Client: What is the target, and where does the binder sit?

Consultant: It is H/ACA ribonucleoprotein complex subunit 2 from Tubulinosematidae, possibly just one domain. The site spans helical surfaces with neighbouring strands and loops.

Client: The target sequence is MTTSSIDPRATPLASEDQCSQLYTKIKILRNAKNVRIGINEVTKVLNDGKAQLVAIAADIVPFEIIQTLPMICEDKNVSFIFCRSSAALGNATGVNRASACVIFYTNDNEYKRNDKIIKDLKLTLG

The starting binder, a 74-residue minibinder, is SEFLRELREILRSGEDRKPRVKRLLRKFFKEAGVVIDEDGDDDDPNALDPYVDFMLDQIDRYGSYENYLNRRNQ

Co-folded model of the target and the binder:
């Protein structure tokens, strides 16, 4: 028996446990302003050079509208991973809307501990 | 997909590519119910500019959007 709701082009795909850890860190880092949501903001941060990790929802239909995101990440040498639920991504940031993507980034503030949290998350996700 | 069919039509005509692709993407992102811009109105006319710029640049580099996407099949 197979689950076939996830587009096979959504690679690498986070496990259920990895998604749970991802959402937890989003909640923490959102309050510290190390996370942005929404395809426009994510793309801006990718161009800014401070991006560390992008989570992309694999349940977006049609898949082709978000396929450019992995390509931007590869062009900018930024780690990315697909997660299973756009609703869960949006919920983790505290907005009452689904999101196709979330970006973790470093900022110029005094919360250097948050940079370590992002680095440790990237190691956990692989 | 319907998105790819409409995109190919825009690219084939060649006129006003950026605003037309931007409108197309906004249509599909809104139909998917997802946030486009966390700090602004999703209807901001400048929303998606950097995403569309990158997409069109890659299309020009690879010859088509399908060619660009297919480079990941390996």
């Amino acid at each position: 028996m197979t689950t076939s709701s996830i587009d096979p082009r959504a690679t690498p795909l986070a496990s259920e446990d990895q998604c749970s850890q991802l959402y937890t860190k989003i909640k923490i880092l959102r309050n510290a302003k190390n996370v942005r949501i929404g395809i426009n903001e994510v793309t801006k941060v990718l161009n800014d050079g401070k991006a560390q990790l992008v989570a992309i929802a694999a349940d977006i239909v049609p898949f082709e509208i978000i396929q450019t995101l992995p390509m931007i990440c590869e062009d900018k040498n930024v780690s990315f991973i697909f997660c299973r639920s756009s609703a869960a991504l949006g919920n983790a940031t505290g907005v009452n809307r689904a999101s196709a993507c979330v970006i973790f980034y470093t900022n110029d503030n005094e919360y250097k501990r948050n940079d370590k949290i992002i680095k440790d998350l990237k190691l956990t996700l692989g | 997909s319907e998105f790819l069919r409409e995109l190919r039509e825009i690219l084939r005509s060649g006129e006003d590519r950026k605003p037309r692709v931007k409108r197309l993407l906004r249509k599909f992102f809104k139909e998917a119910g997802v946030v486009i811009d966390e700090d602004g109105d999703d209807d901001d006319p400048n929303a998606l500019d950097p995403y569309v710029d990158f997409m069109l640049d890659q299309i020009d580099r690879y010859g088509s959007y399908e060619n660009y996407l297919n480079r990941r099949n390996q």

How do they meet?

Consultant: The binder's helices cover the target from Glu64 to Asp75, while its long loop runs past target Arg36 to Glu41 and Arg97 to Ser99. All structures and binding effects here are computed, not measured.

Client: Is the binder variant L4M, L25Y, V34I worth pursuing for binding?

Consultant: Not for binding; the prediction is about unchanged, so the starting design stays. Met4 and Tyr25 keep their predecessors' contacts with target Glu64 and Ile65. Ile34 trades target Ser99 for Ile60, so the extra bulk seems merely to shift the packing.

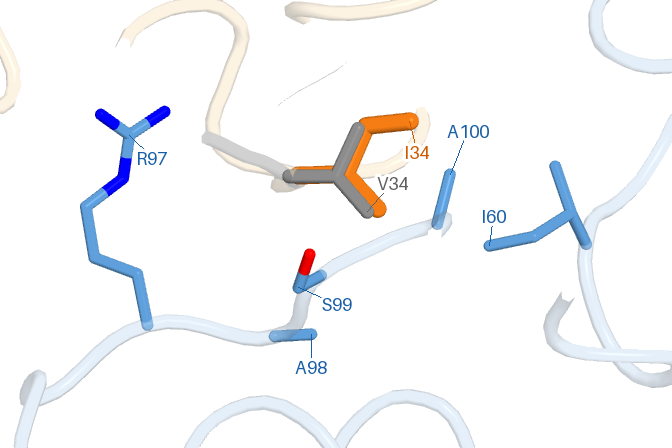
V34I near target Ile60, Arg97 and Ala98, with the old side chain gray, the new one orange and target residues blue. Throughout, dashed lines are the polar contacts of just the one model drawn; the discussion ignores those that don't recur across predictions.

Client: Are F28Y, I36L and Y68F expected to increase affinity?

Consultant: No; little change is expected, and none is kept. Tyr28 still lies against target Pro62 and Ile65, and Phe68 adds target Thr68 to its Met71 contact. Leu36 preserves hydrogen bonds to target Ile39 and Asn40, which use backbone atoms rather than the side chain.

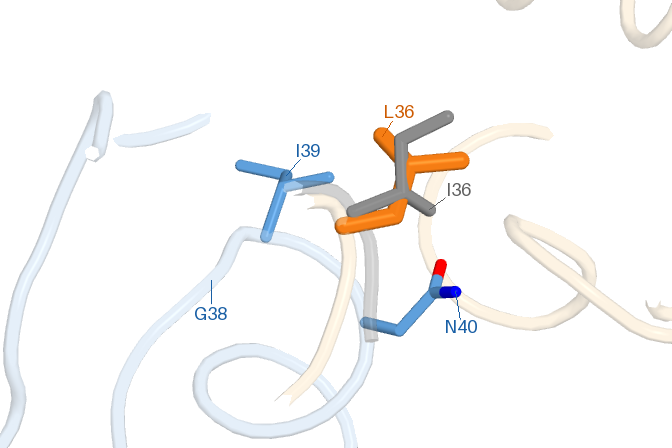
I36L beside target Gly38, Ile39 and Asn40.

Client: Could D37T, F54D and Q58F cost the binder some grip?

Consultant: No, the predicted grip tightens, making this the best design so far. Gln58 has no lasting contact, but Phe58 takes over Phe54's patch on target Thr68, Met71, Ile72 and Asp75. Asp54 hydrogen-bonds to target Asn47. Thr37 gives up a hydrogen bond to target Asn40 but removes a negative charge near target Glu41. Any of these may contribute.

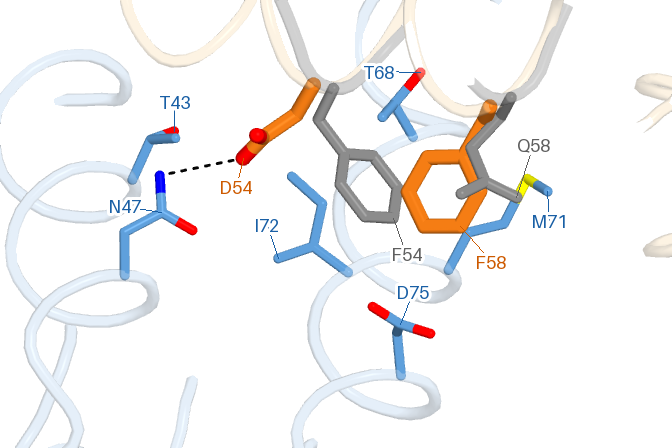
F54D and Q58F with target Asn47, Thr68, Met71, Ile72 and Asp75.

Client: Building on that, is the T37E, M55Q, N73D variant worth pursuing?

Consultant: No, it is predicted to bind far worse. Glu37 loses the threonine's packing on target Asn40 and returns negative charge near target Glu41, plausibly causing repulsion. Gln55 adds a hydrogen bond to target Thr68, but binder Tyr51 stops packing there. Asp73 loses a marginal contact with target Arg9.

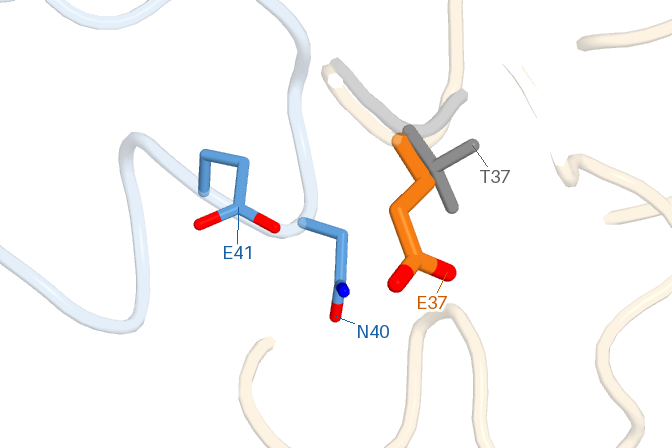
T37E beside target Asn40 and Glu41.

Client: Should we expect higher affinity from I36L, Y51P and R61E?

Consultant: No; a decrease is expected. Pro51 keeps target Ile39 and Thr43 but cannot reach Thr68, Leu69 and Ile72 as tyrosine does, and proline can strain a helix. Glu61 turns a salt bridge with target Asp75 into a meeting of like charges. Leu36 loses its backbone bond to target Ile39.

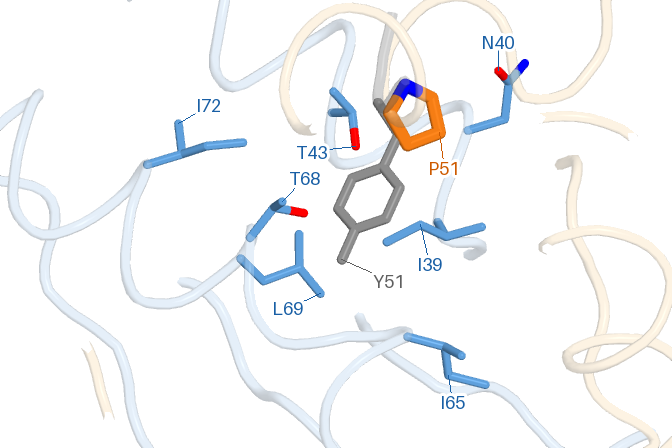
Y51P with target Ile39, Thr43, Thr68, Leu69 and Ile72.

Client: Could V35I, Y51F and Y68A weaken the hold?

Consultant: No, the modelled hold strengthens, and this becomes the best design so far. Ile35 adds target Gly38 to the valine's contacts. Phe51 gives up target Ile72 and the hydroxyl's bonds to the target backbone, yet still covers Ile39, Thr43, Thr68 and Leu69. Ala68 still touches target Met71. Closer nonpolar packing may help, but no substitution can be credited alone.

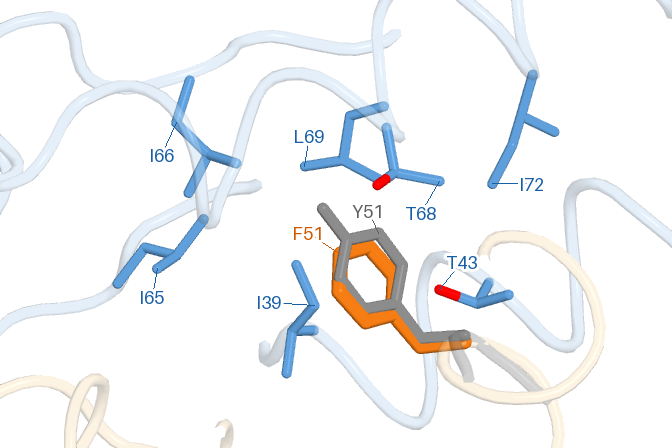
Y51F with target Ile39, Thr43, Thr68 and Leu69.

Client: From there, is the F3Q, I35V, I36M variant worth pursuing?

Consultant: No, predicted binding is much worse. Gln3 abandons the phenylalanine's contacts with target Glu64 and Ile65, and Val35 loses target Gly38, while Met36 keeps its backbone bonds. Valine at 35 already serves in earlier designs, so I suspect the lost ring more.

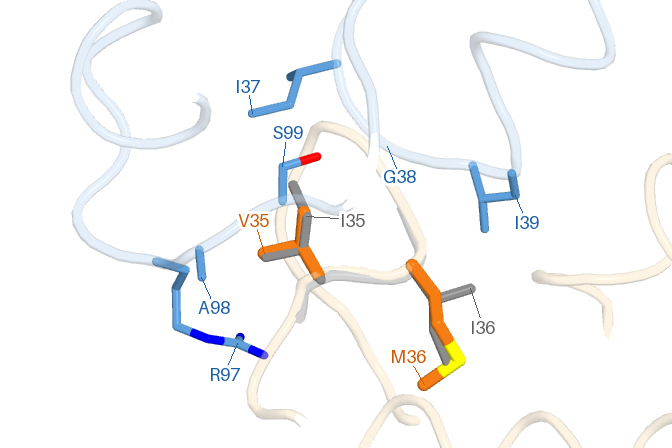
I35V and I36M near target Ile37, Gly38, Ile39 and Ala98.

Client: Are F29R, D42E and R72I expected to raise affinity?

Consultant: No; a large decrease is expected. Phe29 rests on target Ile39, Ile65 and Ile66, a hydrophobic patch ill suited to charge, and Arg29 makes no stable contact. Ile72 in the binder keeps target Pro70 and Met71 but loses the arginine's bonds to target Thr11 and Glu74. Glu42 gains a salt bridge to target Arg97, apparently too little to compensate.

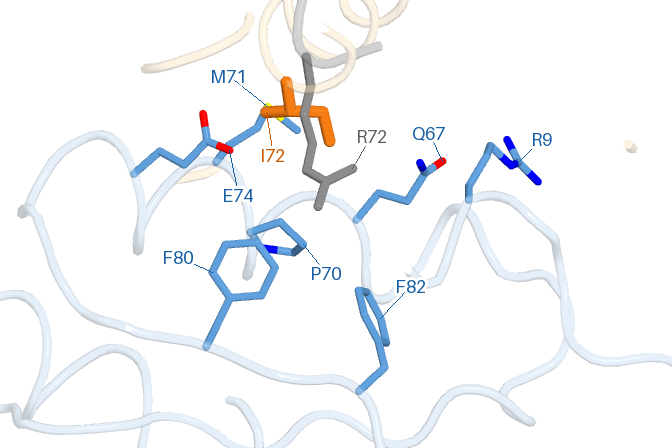
R72I near target Pro70, Met71 and Glu74.

Client: Could L4H, E38D and F58N cost some grip?

Consultant: Yes, the computed grip loosens. His4 leaves target Glu64, and Asn58 replaces the ring's broad packing with a hydrogen bond to target Asp75. Asp38 retains the salt bridges to target Arg30 and Arg36, so the lost packing at 4 and 58 seems the likelier cause.

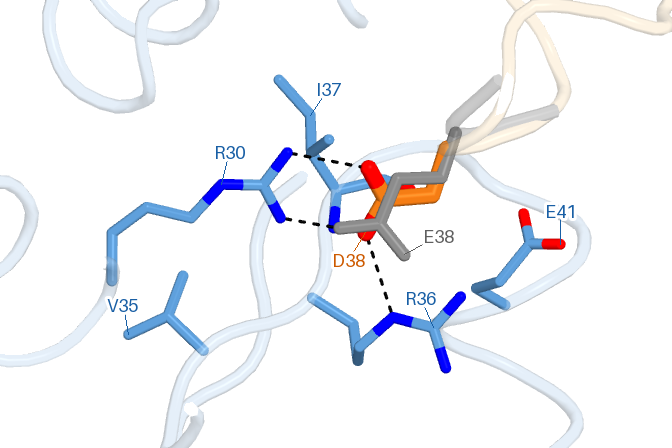
E38D with target Arg30, Arg36, Ile37 and Glu41.

Client: Is the L48Y, F51Y, R71H variant worth pursuing?

Consultant: No, it binds worse in the prediction. Tyr48 touches target Lys44, giving up the leucine's packing on target Ile39 and backbone bond to Asn40, perhaps because the ring fits this loop poorly. Tyr51 regains its hydrogen bonds to the target backbone, and His71 loses only a faint contact with target Glu74.

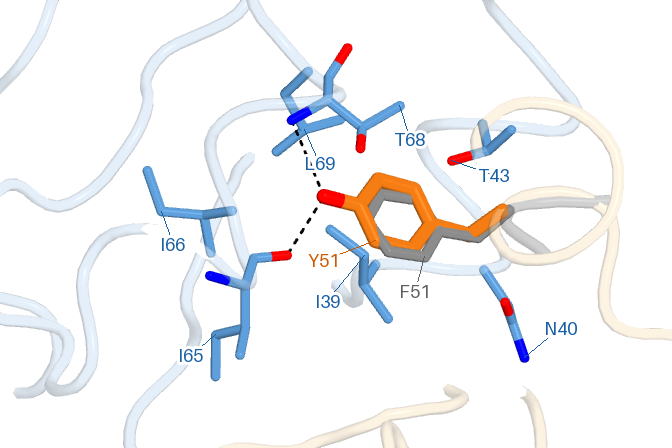
F51Y with target Ile39, Thr43, Ile65 and Thr68.

Client: Is a gain in affinity expected from F3L, V34P and R61Y?

Consultant: No; a steep drop is expected. Leu3 keeps target Ile65 but swaps Glu64 for Pro62. Pro34 only grazes target Ala98 and Ser99, where valine packs, and may distort the loop. Tyr61 forfeits the salt bridge to target Asp75. The blame could be shared.

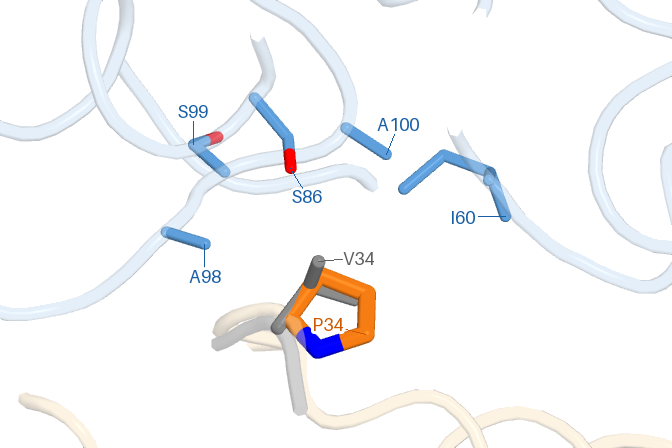
V34P near target Ile60, Ala98 and Ser99.

Client: Might T37A, E38N and R72M loosen the grip?

Consultant: No, the predicted grip stays about as before, and we keep the best design so far. Ala37 only brushes target Asn40. Asn38 loses the salt bridges to target Arg30 and Arg36, but also the like charge near Glu41, which may offset that. Met72 loses the bonds to target Thr11 and Glu74 while still packing on Pro70 and Met71. These salt bridges therefore look dispensable.

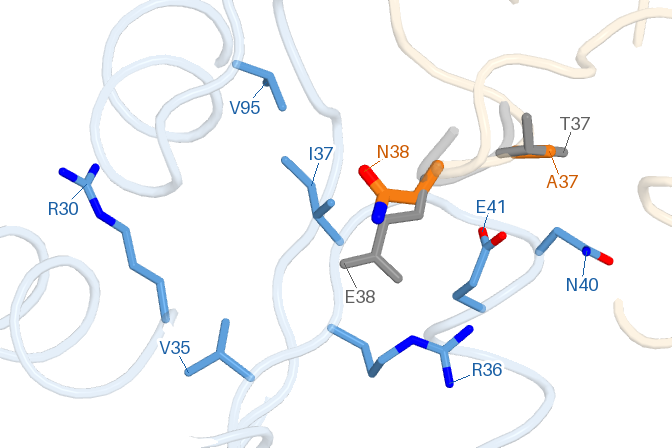
E38N and T37A near target Arg30, Arg36, Asn40 and Glu41.

Client: Does the F29Y, I36Y, Y65S variant merit pursuit?

Consultant: No, modelled binding is worse. Tyr29 gains a hydrogen bond to the backbone of target Ile65 but loses Ile66, and Tyr36 loses its backbone bond to target Ile39. Ser65 seems too short to replace the tyrosine's packing on target Glu64 and Met71 or its hydrogen bonds to Glu64 and Thr68.

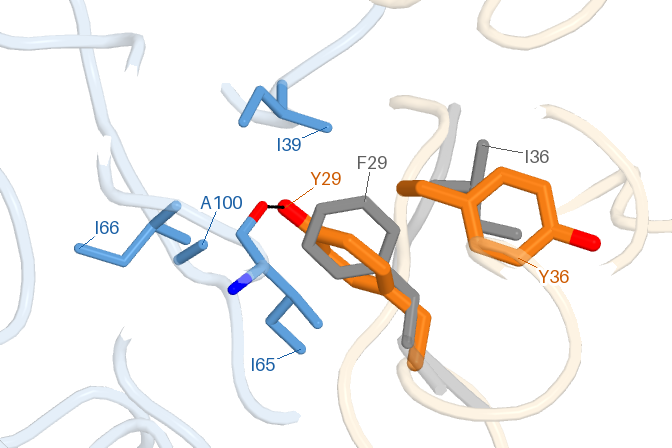
F29Y and I36Y near target Ile39, Ile65 and Ile66.

Client: Are F28T, I35V and F51Y expected to increase affinity?

Consultant: No; no real change is expected, so none is carried forward. Thr28 still touches target Pro62 and Ile65, suggesting a ring is unnecessary there. Val35 loses target Ile37 and Gly38, while Tyr51 adds target Ile72 and a bond to Ile65's backbone. Undoing these earlier substitutions seems cheap, which casts more suspicion on L48Y in the previous Tyr51 variant.

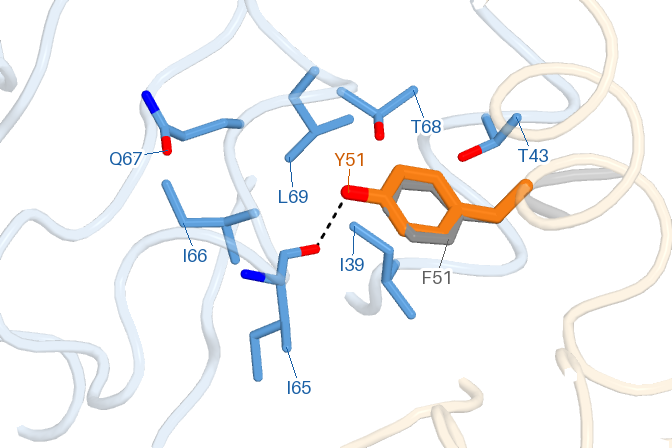
F51Y with target Ile39, Ile65, Thr68 and Leu69.

Client: Could L4V, F28M and R72W cost some grip?

Consultant: Yes, it loosens in the prediction. Val4 and Met28 keep their positions' target contacts. Trp72 drops the bonds to target Thr11 and Glu74 and reaches target Phe80. Methionine loses those bonds without an overall penalty, so tryptophan's bulk may matter, but the contacts give no clear explanation.

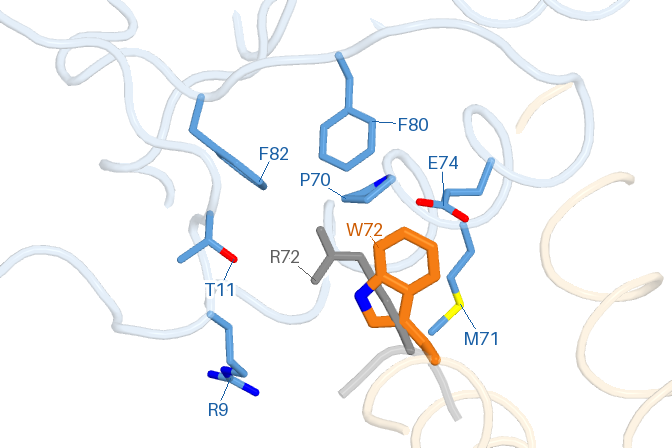
R72W near target Pro70, Met71, Glu74 and Phe80.

Client: Is the I35E, A47Q, Y65F variant worth pursuing?

Consultant: No, its computed binding is worse. Glu35 keeps target Arg97 and the backbone bond to Ala98 but loses Ile37, Gly38 and Ser99. Phe65 only skims target Glu64 and Thr68, suggesting that the tyrosine's hydroxyl anchors the ring. Gln47, like the alanine, hardly meets target Asn40.

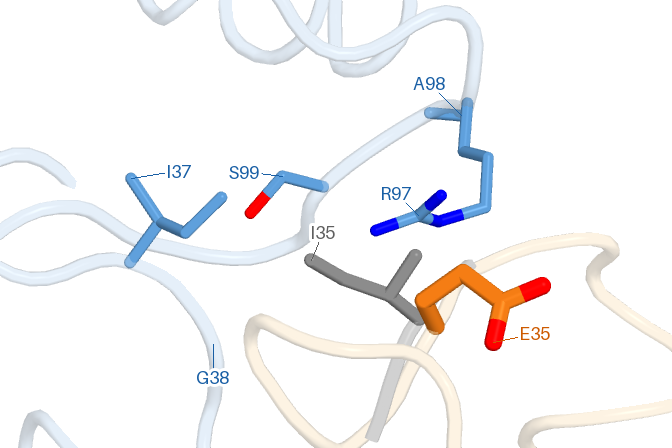
I35E near target Ile37, Gly38, Arg97 and Ser99.

Client: Should E38D, F51I and R71H raise affinity?

Consultant: No; about the same affinity is expected. Asp38 keeps the salt bridges to target Arg30 and Arg36, and His71 gives up little. Ile51 loses target Leu69 but holds Ile39, Thr43 and Thr68, so a branched hydrophobic side chain appears sufficient.

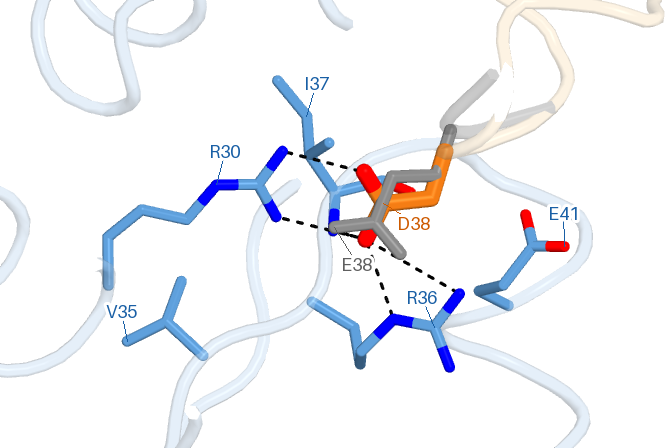
E38D beside target Arg30, Arg36 and Glu41.

Client: Which design is best overall?

Consultant: The one combining D37T, F54D and Q58F with V35I, Y51F and Y68A. It is predicted to bind far better than the start, with a confidently modelled interface.

Its sequence is SEFLRELREILRSGEDRKPRVKRLLRKFFKEAGVIITEDGDDDDPNALDPFVDDMLDFIDRYGSYENALNRRNQ

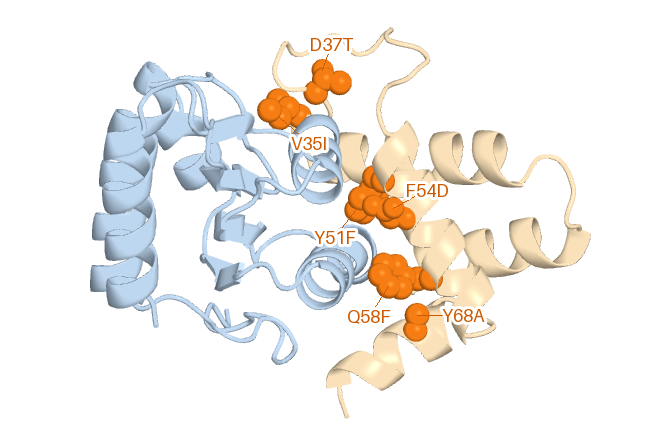
The final complex, with the target pale blue, the binder pale orange and side chains differing from the start as orange spheres.

Client: So what does this target want from a binder?

Consultant: The predictions favor hydrophobic cover on its helices, though grouped substitutions make each assignment an inference. That means binder Phe3 and Phe29 around target Ile65, a sizeable hydrophobic residue at 51 against target Ile39 and Thr43, and Phe58 over target Met71 and Ile72. At the edges, they favor binder Tyr65 bonding to target Thr68 and binder Arg61 pairing with target Asp75.

In the binder's loop, they favor valine or isoleucine at 34 and 35, intact backbone bonds from 35 and 36, a small neutral residue at 37 and leucine at 48. Positions 28, 38 and 68 look more forgiving, and 72 accepts arginine or methionine. The predictions argue against negative charge at 37 or 61, proline at 34 or 51, and polar replacements at 3, 29, 35 or 58.